Mutations in a minibinder against a pyridoxamine 5'-phosphate oxidase domain protein

The target was a pyridoxamine 5'-phosphate oxidase N-terminal domain-containing protein from Actinomycetota.

Target sequence: MAETIIPESHHDLVTSSTVALSTLNDDGTIQTTAVWVLLDDDGVLRTSLAKGRVKYNNLVARPTATLFAIAPDDPFHTLEVRANVDIVDDDPERTFMSRLIATYGRTLESMASQAAEDRVVVSLNPIRVRHT

Starting binder: SRAADEAELARLQRSLVGFVQFHRAVVEIARATAGGDGEQLEDDDREMRELYLAQVEDYRREIGEVRARRS

Structure prediction before any mutation:
Amino acid sequence: MAETIIPESHHDLVTSSTVALSTLNDDGTIQTTAVWVLLDDDGVLRTSLAKGRVKYNNLVARPTATLFAIAPDDPFHTLEVRANVDIVDDDPERTFMSRLIATYGRTLESMASQAAEDRVVVSLNPIRVRHT
Amino acid sequence: SRAADEAELARLQRSLVGFVQFHRAVVEIARATAGGDGEQLEDDDREMRELYLAQVEDYRREIGEVRARRS
């Protein structure tokens, strides 16, 4: 049974947790990195990425990603989200980045080097959700 | 209460350990799965280090707050 909704019991894993984000390289291998995510006010899962990174280029070319999260205090509380990706190829004033990092207690000033990079807003639209 | 503070402290300490282990594993996978040049890898590593340090700082602050309540 395919599930496309992140259950409320697992919202904690995408609200204030570092997650693993996996994207597809040109040669079909997987690139995985740690990122922060935000389950935004409209219920859409989003992240901020800098342009020119491997994961950005991967998503432009192949707009699918897999997110994996695990509760740091419970290895049996896990979430996997396979998603189609939409990219807004700008983040004017870093308005989205500011909202994302605020959930982690940070400001654009405290993350100035990242805020200075050209950044995009990535929406992850789930096509398969699995959890334990 | 003291019992609630002790339980909260134990949970926070487990969370810090679990986070460190998870983040280290992701960094190791990121290095093994790198698909770009060295500059792109260095930028990813720098960003992941910033996220790591921020999260550890948050856990240590919360732990310190609970410990202060116990003293």

All structures and binding effects described here were computed, not measured.

1. The starting binder was the first template, meaning the best design so far. The opening candidate carried D to W at position 43 and Y to F at position 59. In the second helix, D43 had rested against target R53, near the like-charged target E117, while Y59 had grazed target P72. Together, the mutations greatly weakened predicted affinity, and the template stayed. W43 found no steady partner and F59 still grazed P72, which made position 43 the likelier cause.

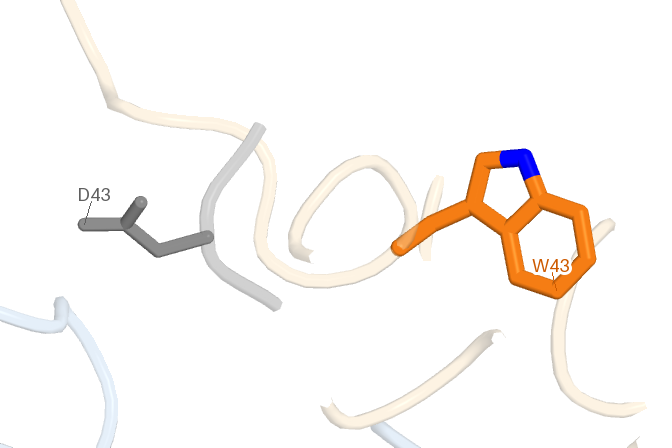
D to W at position 43 is shown with the old binder laid onto the new pose, the old side chain gray and the new one orange; target residues, blue in other close-ups, are too distant to appear. In every panel, a dashed line is a polar contact in that particular model; the discussion ignores those that don't recur across predictions.

2. The next candidate paired R to G at position 11 with F to Y at position 22, both in the first helix. R11 had touched target D73, and F22 had nestled against target V19, F68 and I70. Predicted binding was sharply reduced, and the pair was dropped. No reliable bound arrangement emerged. Glycine may have loosened the helix, or the tyrosine hydroxyl may have suited that nonpolar patch poorly.

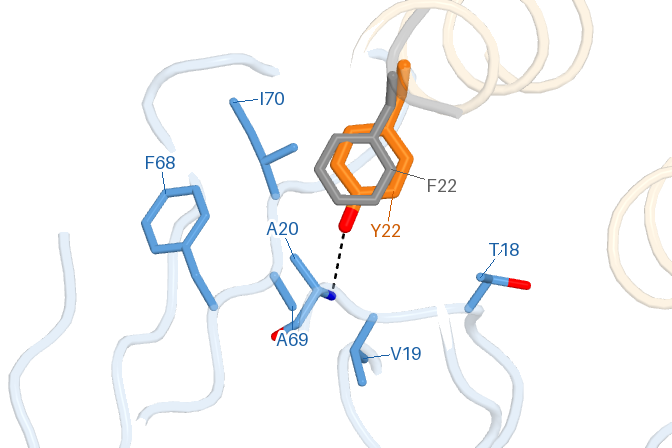
F to Y at position 22 is shown with target T18, V19, A20, F68, A69 and I70.

3. This candidate combined F to L at position 22, on the same nonpolar patch, with G to S at position 35, a loop site with no steady partner. It was predicted to perform worse than the template and was set aside. L22 touched target I70 and P72 but no longer V19 or F68, while S35 only brushed target N25 and V54. Leucine probably lacked the ring's reach, though its effect was not isolated.

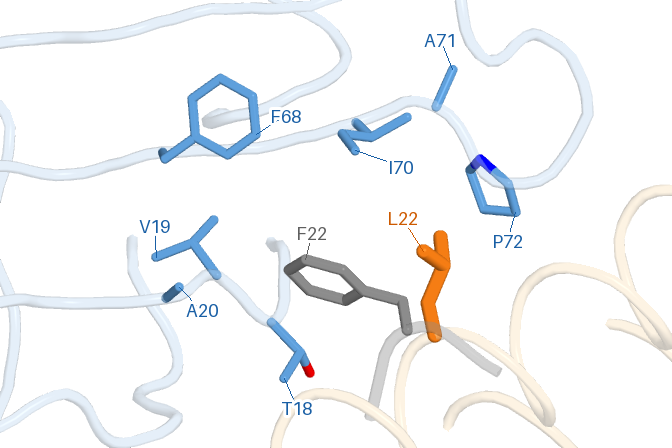
F to L at position 22 appears among target residues including V19, F68, I70 and P72.

4. G to M at position 18 added a long side chain where the first helix had just skimmed target P72. Following this mutation, the binder was expected to bind far more weakly, so glycine stayed. The complex could not be modelled with confidence. Plausibly, the helix passed too close to the target's loop to leave room for methionine.

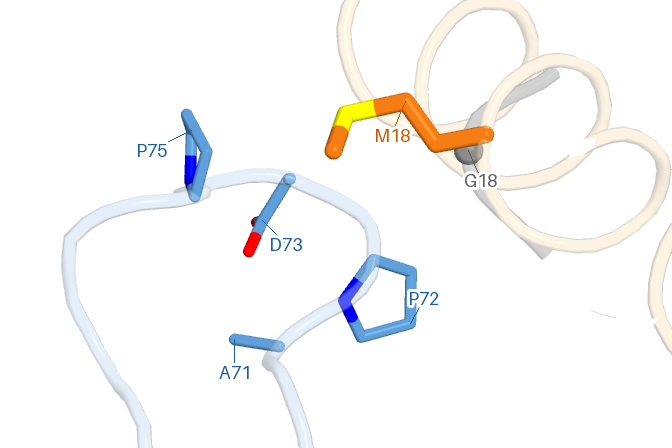
G to M at position 18 is shown beside target A71, P72, D73 and P75.

5. A to H at position 34 changed a binder loop residue that had no lasting contact with the target. Predicted affinity improved, and this candidate became the template. H34 lightly touched target Q31 and V54, and farther away, binder Q55 gained a hydrogen bond to target T18. The larger, polar side chain may have begun to use a surface that alanine could not reach.

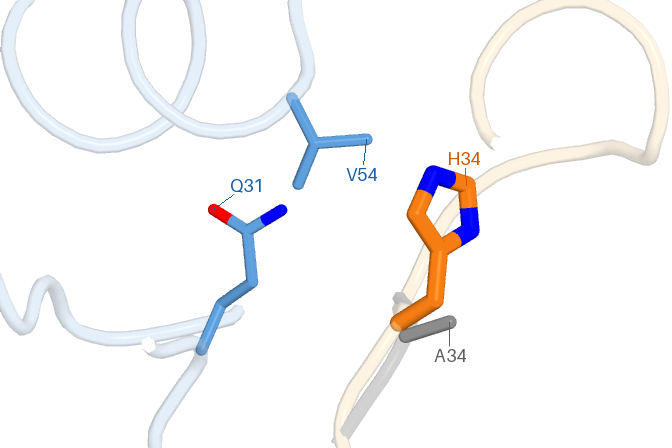
A to H at position 34 is shown with target Q31 and V54.

6. H to Y at position 23 replaced a first-helix residue in faint contact with target T18 and A34. The mutation weakened computed affinity and was not kept. Y23 had no steady partner, and its neighbour F22 lost target F68 while gaining T18. The larger ring may have nudged F22 out of its seat.

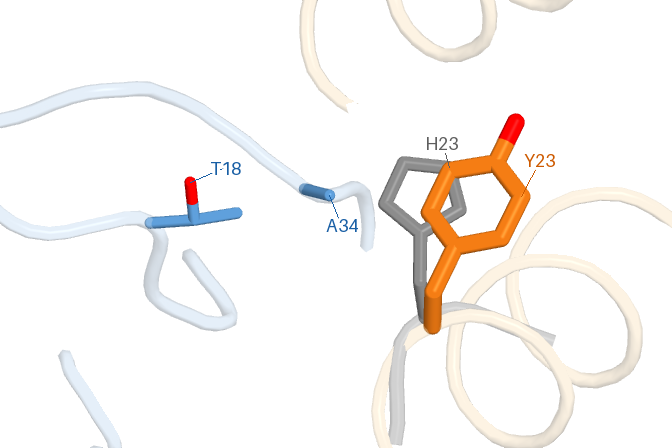
H to Y at position 23 appears with target T18 and A34.

7. E to Q at position 50 removed the charge from a second-helix residue that lay against target Q114 and hydrogen-bonded to it. Modelled binding was essentially unchanged, and the template kept E50. Q50 made the same contacts, suggesting that this site needed a hydrogen-bonding group more than a negative charge.

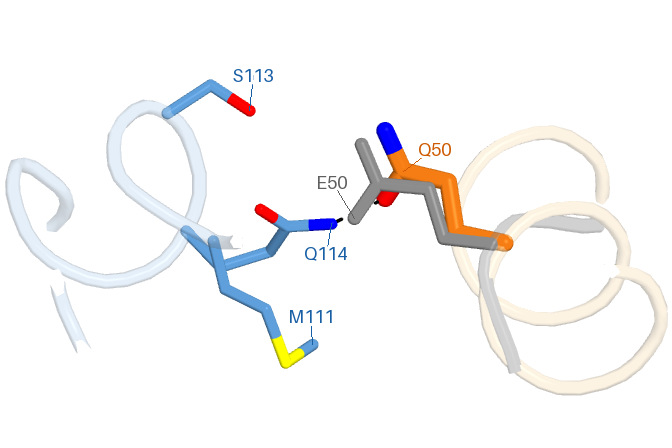
E to Q at position 50 is shown with target M111, S113 and Q114.

8. R to Y at position 14 altered a first-helix residue that had brushed target P72 and D73. The candidate was predicted to perform far worse than the template and was discarded. Y14 settled against D73, while binder R11 lost its contact there. A flexible, positive side chain probably suited this acidic spot better than a neutral ring.

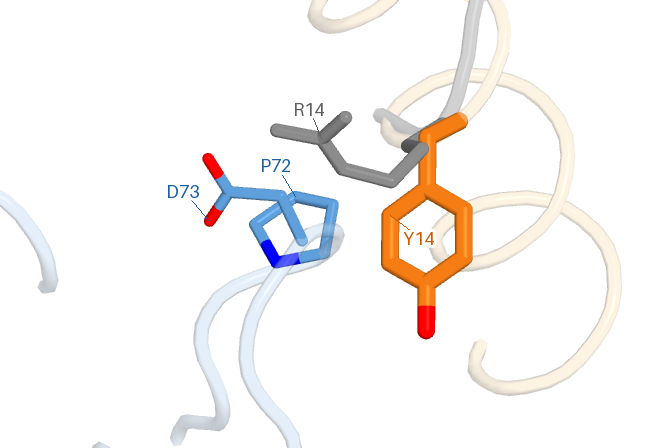
R to Y at position 14 is shown beside target P72 and D73.

9. F to Y at position 19 added a hydroxyl to a ring resting on target T18. With this mutation, the binder was expected to bind more weakly, and the template stood. Y19 still touched T18, but binder Q55 lost its hydrogen bond there. That bond had also vanished without penalty in candidate 7, so the contacts gave no clear explanation.

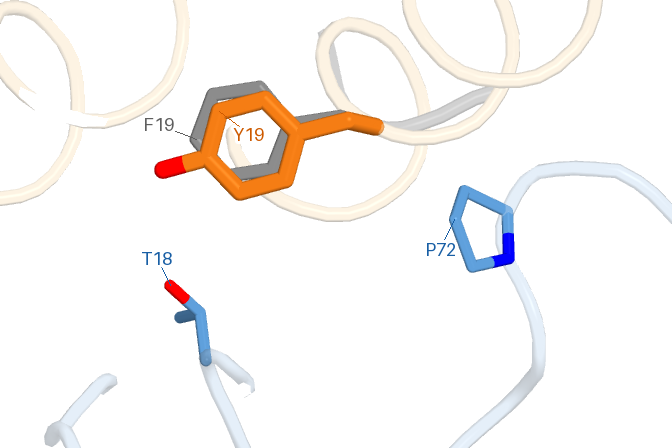
F to Y at position 19 appears with target T18 and P72.

10. D to Y at position 43 replaced the aspartate lying against target R53. Predicted affinity fell far below that of the template, which stayed. Y43 touched R53 and hydrogen-bonded to target E117, but salt bridges disappeared between binder D44 and target K55 and between binder E47 and target R53. A bulky ring likely disrupted this charged network, consistent with the earlier tryptophan result.

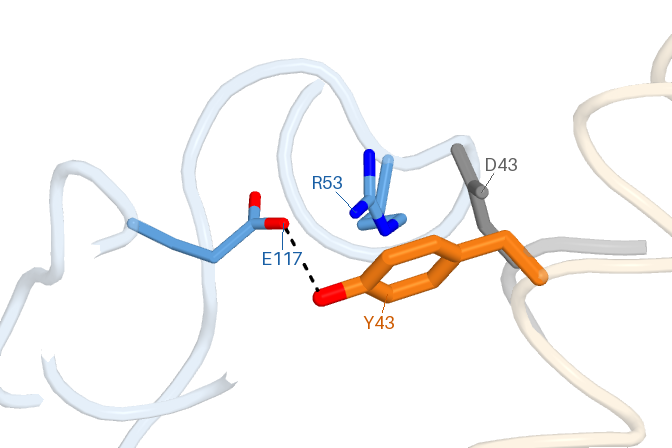
D to Y at position 43 is shown with target R53 and E117.

11. This candidate joined F to I at position 22 with T to S at position 33. F22 had sat against target V19, F68 and I70, and binder T33, in the loop, had hydrogen-bonded to the backbone of target T32. The pair greatly weakened predicted affinity and was dropped. S33 kept that bond and touched target Q31, whereas I22, like leucine, reached only target I70 and P72. Losing the ring seemed the likelier cause, though serine may have contributed.

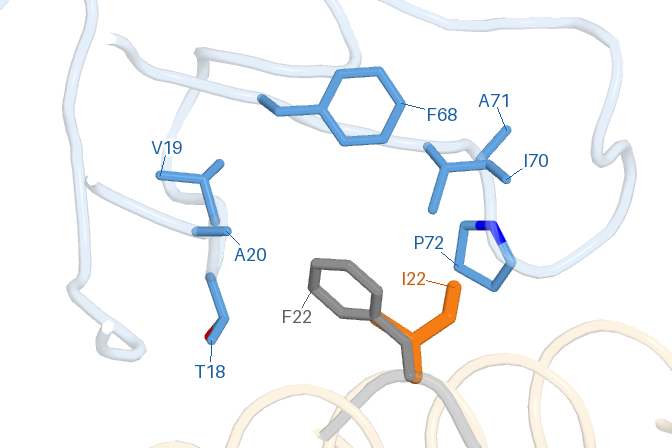
F to I at position 22 appears among target residues including V19, F68, I70 and P72.

12. F to R at position 22, made alone, exchanged the ring on that nonpolar patch for a charged chain. Computed binding was severely reduced, and F22 stayed. R22 touched only target P72, and binder V26, I29 and T33 lost contacts along the target strand bearing T32 and T33. The cost of burying a charge probably kept arginine off the patch and unsettled its neighbours.

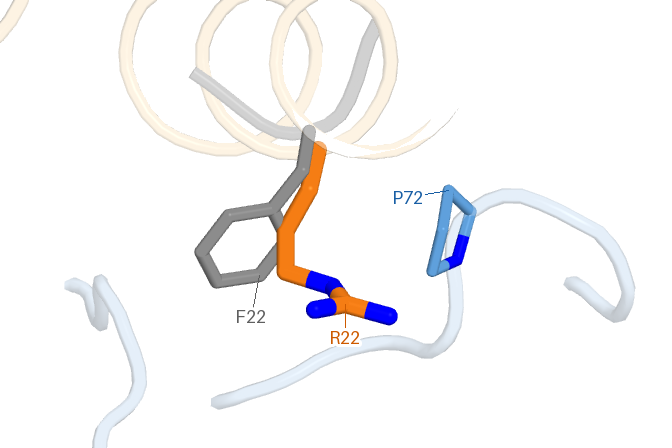
F to R at position 22 is shown with target P72, the old binder laid onto the new pose.

13. E to D at position 57 shortened a second-helix side chain that formed a salt bridge with target R106. The candidate was predicted to perform on par with the template and did not replace it. D57 preserved the bridge, so either length of acid apparently served.

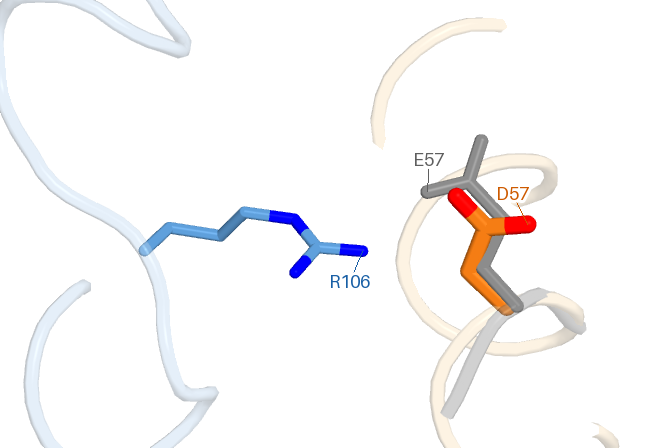
E to D at position 57 is shown beside target R106.

14. T to Q at position 33 lengthened the binder loop residue that hydrogen-bonded to the backbone of target T32. The resulting binder was expected to bind more weakly, so threonine remained. Q33 kept that bond, added another to the backbone of target I30, and leaned on I30 and Q31. However, binder A30 lost target T33, and binder Q40 lost its bond to the backbone of target G52. Accommodating the longer, more flexible chain may have cost more than its contacts repaid.

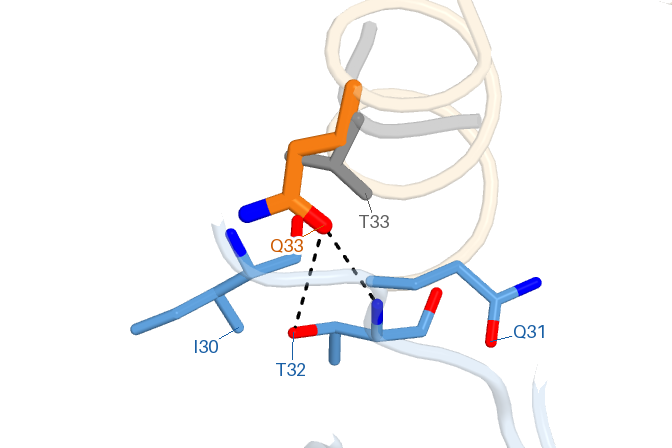
T to Q at position 33 appears with target I30, Q31 and T32.

15. M to F at position 48 changed a second-helix residue that fitted against target T33 and A34. Predicted affinity was greatly diminished, and methionine stayed. F48 touched target T18 and A34, while binder S15, F19 and F22 lost target P72, T18 and F68, respectively. The rigid ring seemed to displace the first helix where flexible methionine had fitted beside it.

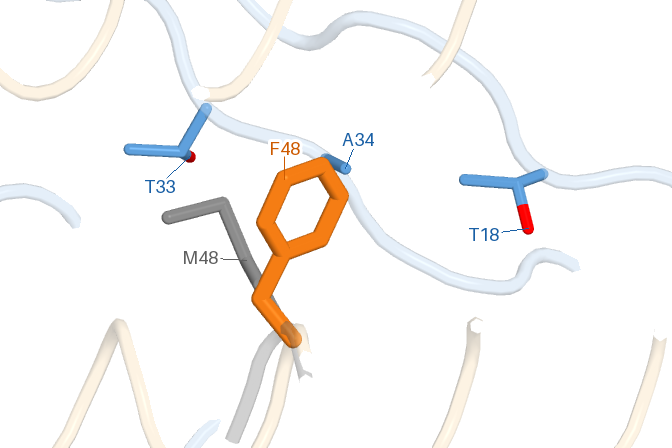
M to F at position 48 is shown with target T18, T33 and A34.

16. This candidate carried S to A at position 15 and D to L at position 45. S15 had rested on target P72, and D45 had no steady target partner. The pair improved predicted affinity and entered the template. A15 still touched P72, and L45 made no lasting target contact. Binder F22 gained target A20, and binder H34 gained a backbone hydrogen bond with target Q31. Alanine may have suited the nonpolar proline, and both mutations may have steadied their helices, but neither was tested alone.

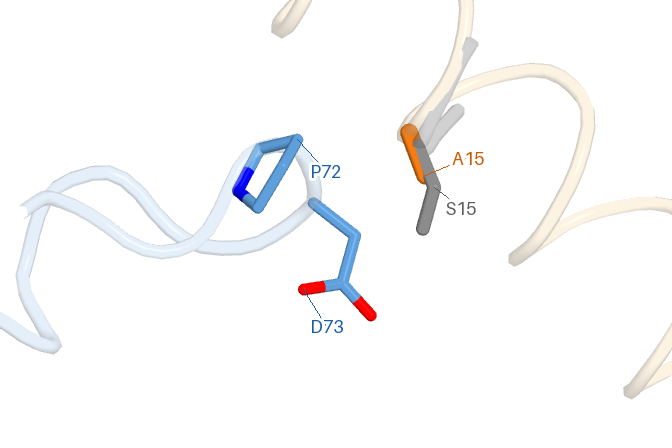
S to A at position 15 is shown beside target P72 and D73.

17. F to H at position 19 came with D to Q at position 43. The old residues had touched target T18 and R53, respectively. Modelled binding improved, making this candidate the template. H19 only grazed target T18 and P72, Q43 stayed against R53, and binder F22, V26 and E50 gained target T18, T32 and M111, respectively. Glutamine may have eased repulsion near target E117 without aromatic bulk, although the credit could not be divided between the mutations.

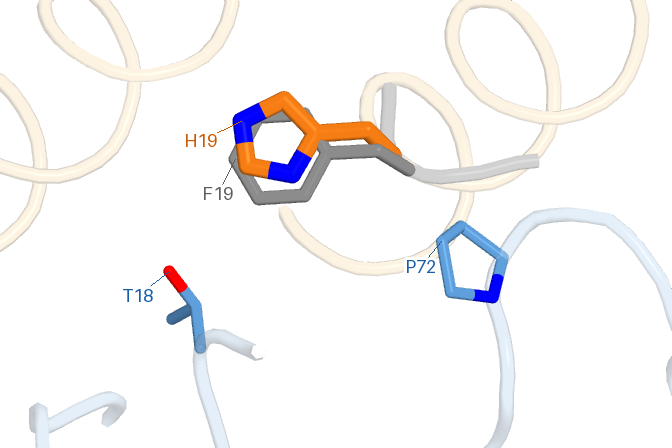
F to H at position 19 appears with target T18 and P72.

18. H to A at position 34 removed a histidine that by now lay against target Q31 and V54 and hydrogen-bonded to Q31. The candidate was predicted to perform worse than the template, so H34 stayed. Alanine made no steady contact, and binder T33 lost its hydrogen bonds with target N25 and I30, shifting to T32. In agreement with candidate 5, histidine appeared to help anchor the loop.

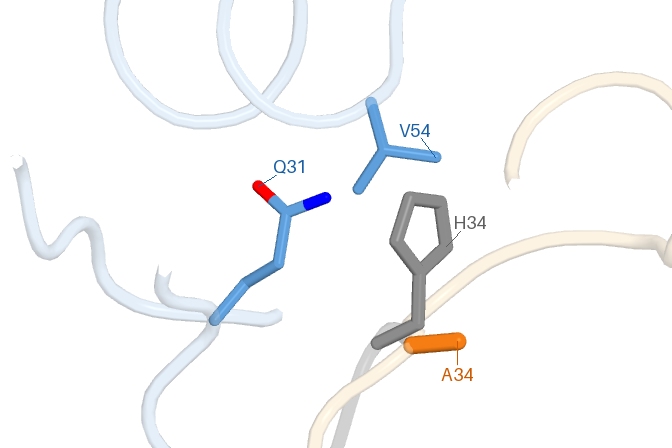
H to A at position 34 is shown with target Q31 and V54.

The best design overall was candidate 17, which had a confidently modelled interface and was predicted to bind far better than the start. It carried S to A at position 15, F to H at position 19, A to H at position 34, D to Q at position 43 and D to L at position 45.

Final binder: SRAADEAELARLQRALVGHVQFHRAVVEIARATHGGDGEQLEQDLREMRELYLAQVEDYRREIGEVRARRS

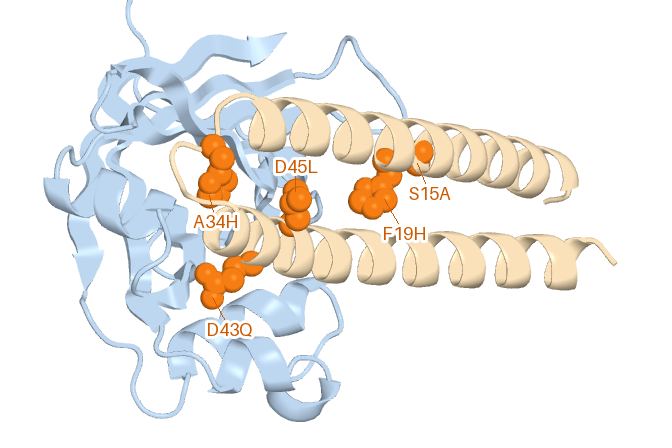
The whole final complex is shown with the target pale blue, the binder pale orange and the side chains that differ from the start as orange spheres.

Against this target, the predictions favored a closely fitted nonpolar centre. That meant phenylalanine at binder position 22 against target V19, A20 and I70, and flexible methionine at 48 against target T33 and A34. Binder V26, I29 and L51 extended this surface, though they were never varied. Near target P72 and D73, the favored residues were small at 15 and 18, with arginine at 11 and 14. In the binder's loop, they were threonine at 33, bonding to the target's backbone, and histidine at 34, reaching target Q31 and V54.

Along the second helix, the favored design met target arginines with acids: binder D44 and E47 at R53, E47 also at R119, and binder E57 and D58 at R106. Glutamine at 50 and aspartate at 57 were tolerated. Binder A15 with L45, and H19 with Q43, were supported only as pairs. The predictions argued against replacing binder F22, against methionine at 18 or glutamine at 33, against tyrosine at 14, 19 or 23, and against aromatic bulk at 43 or 48.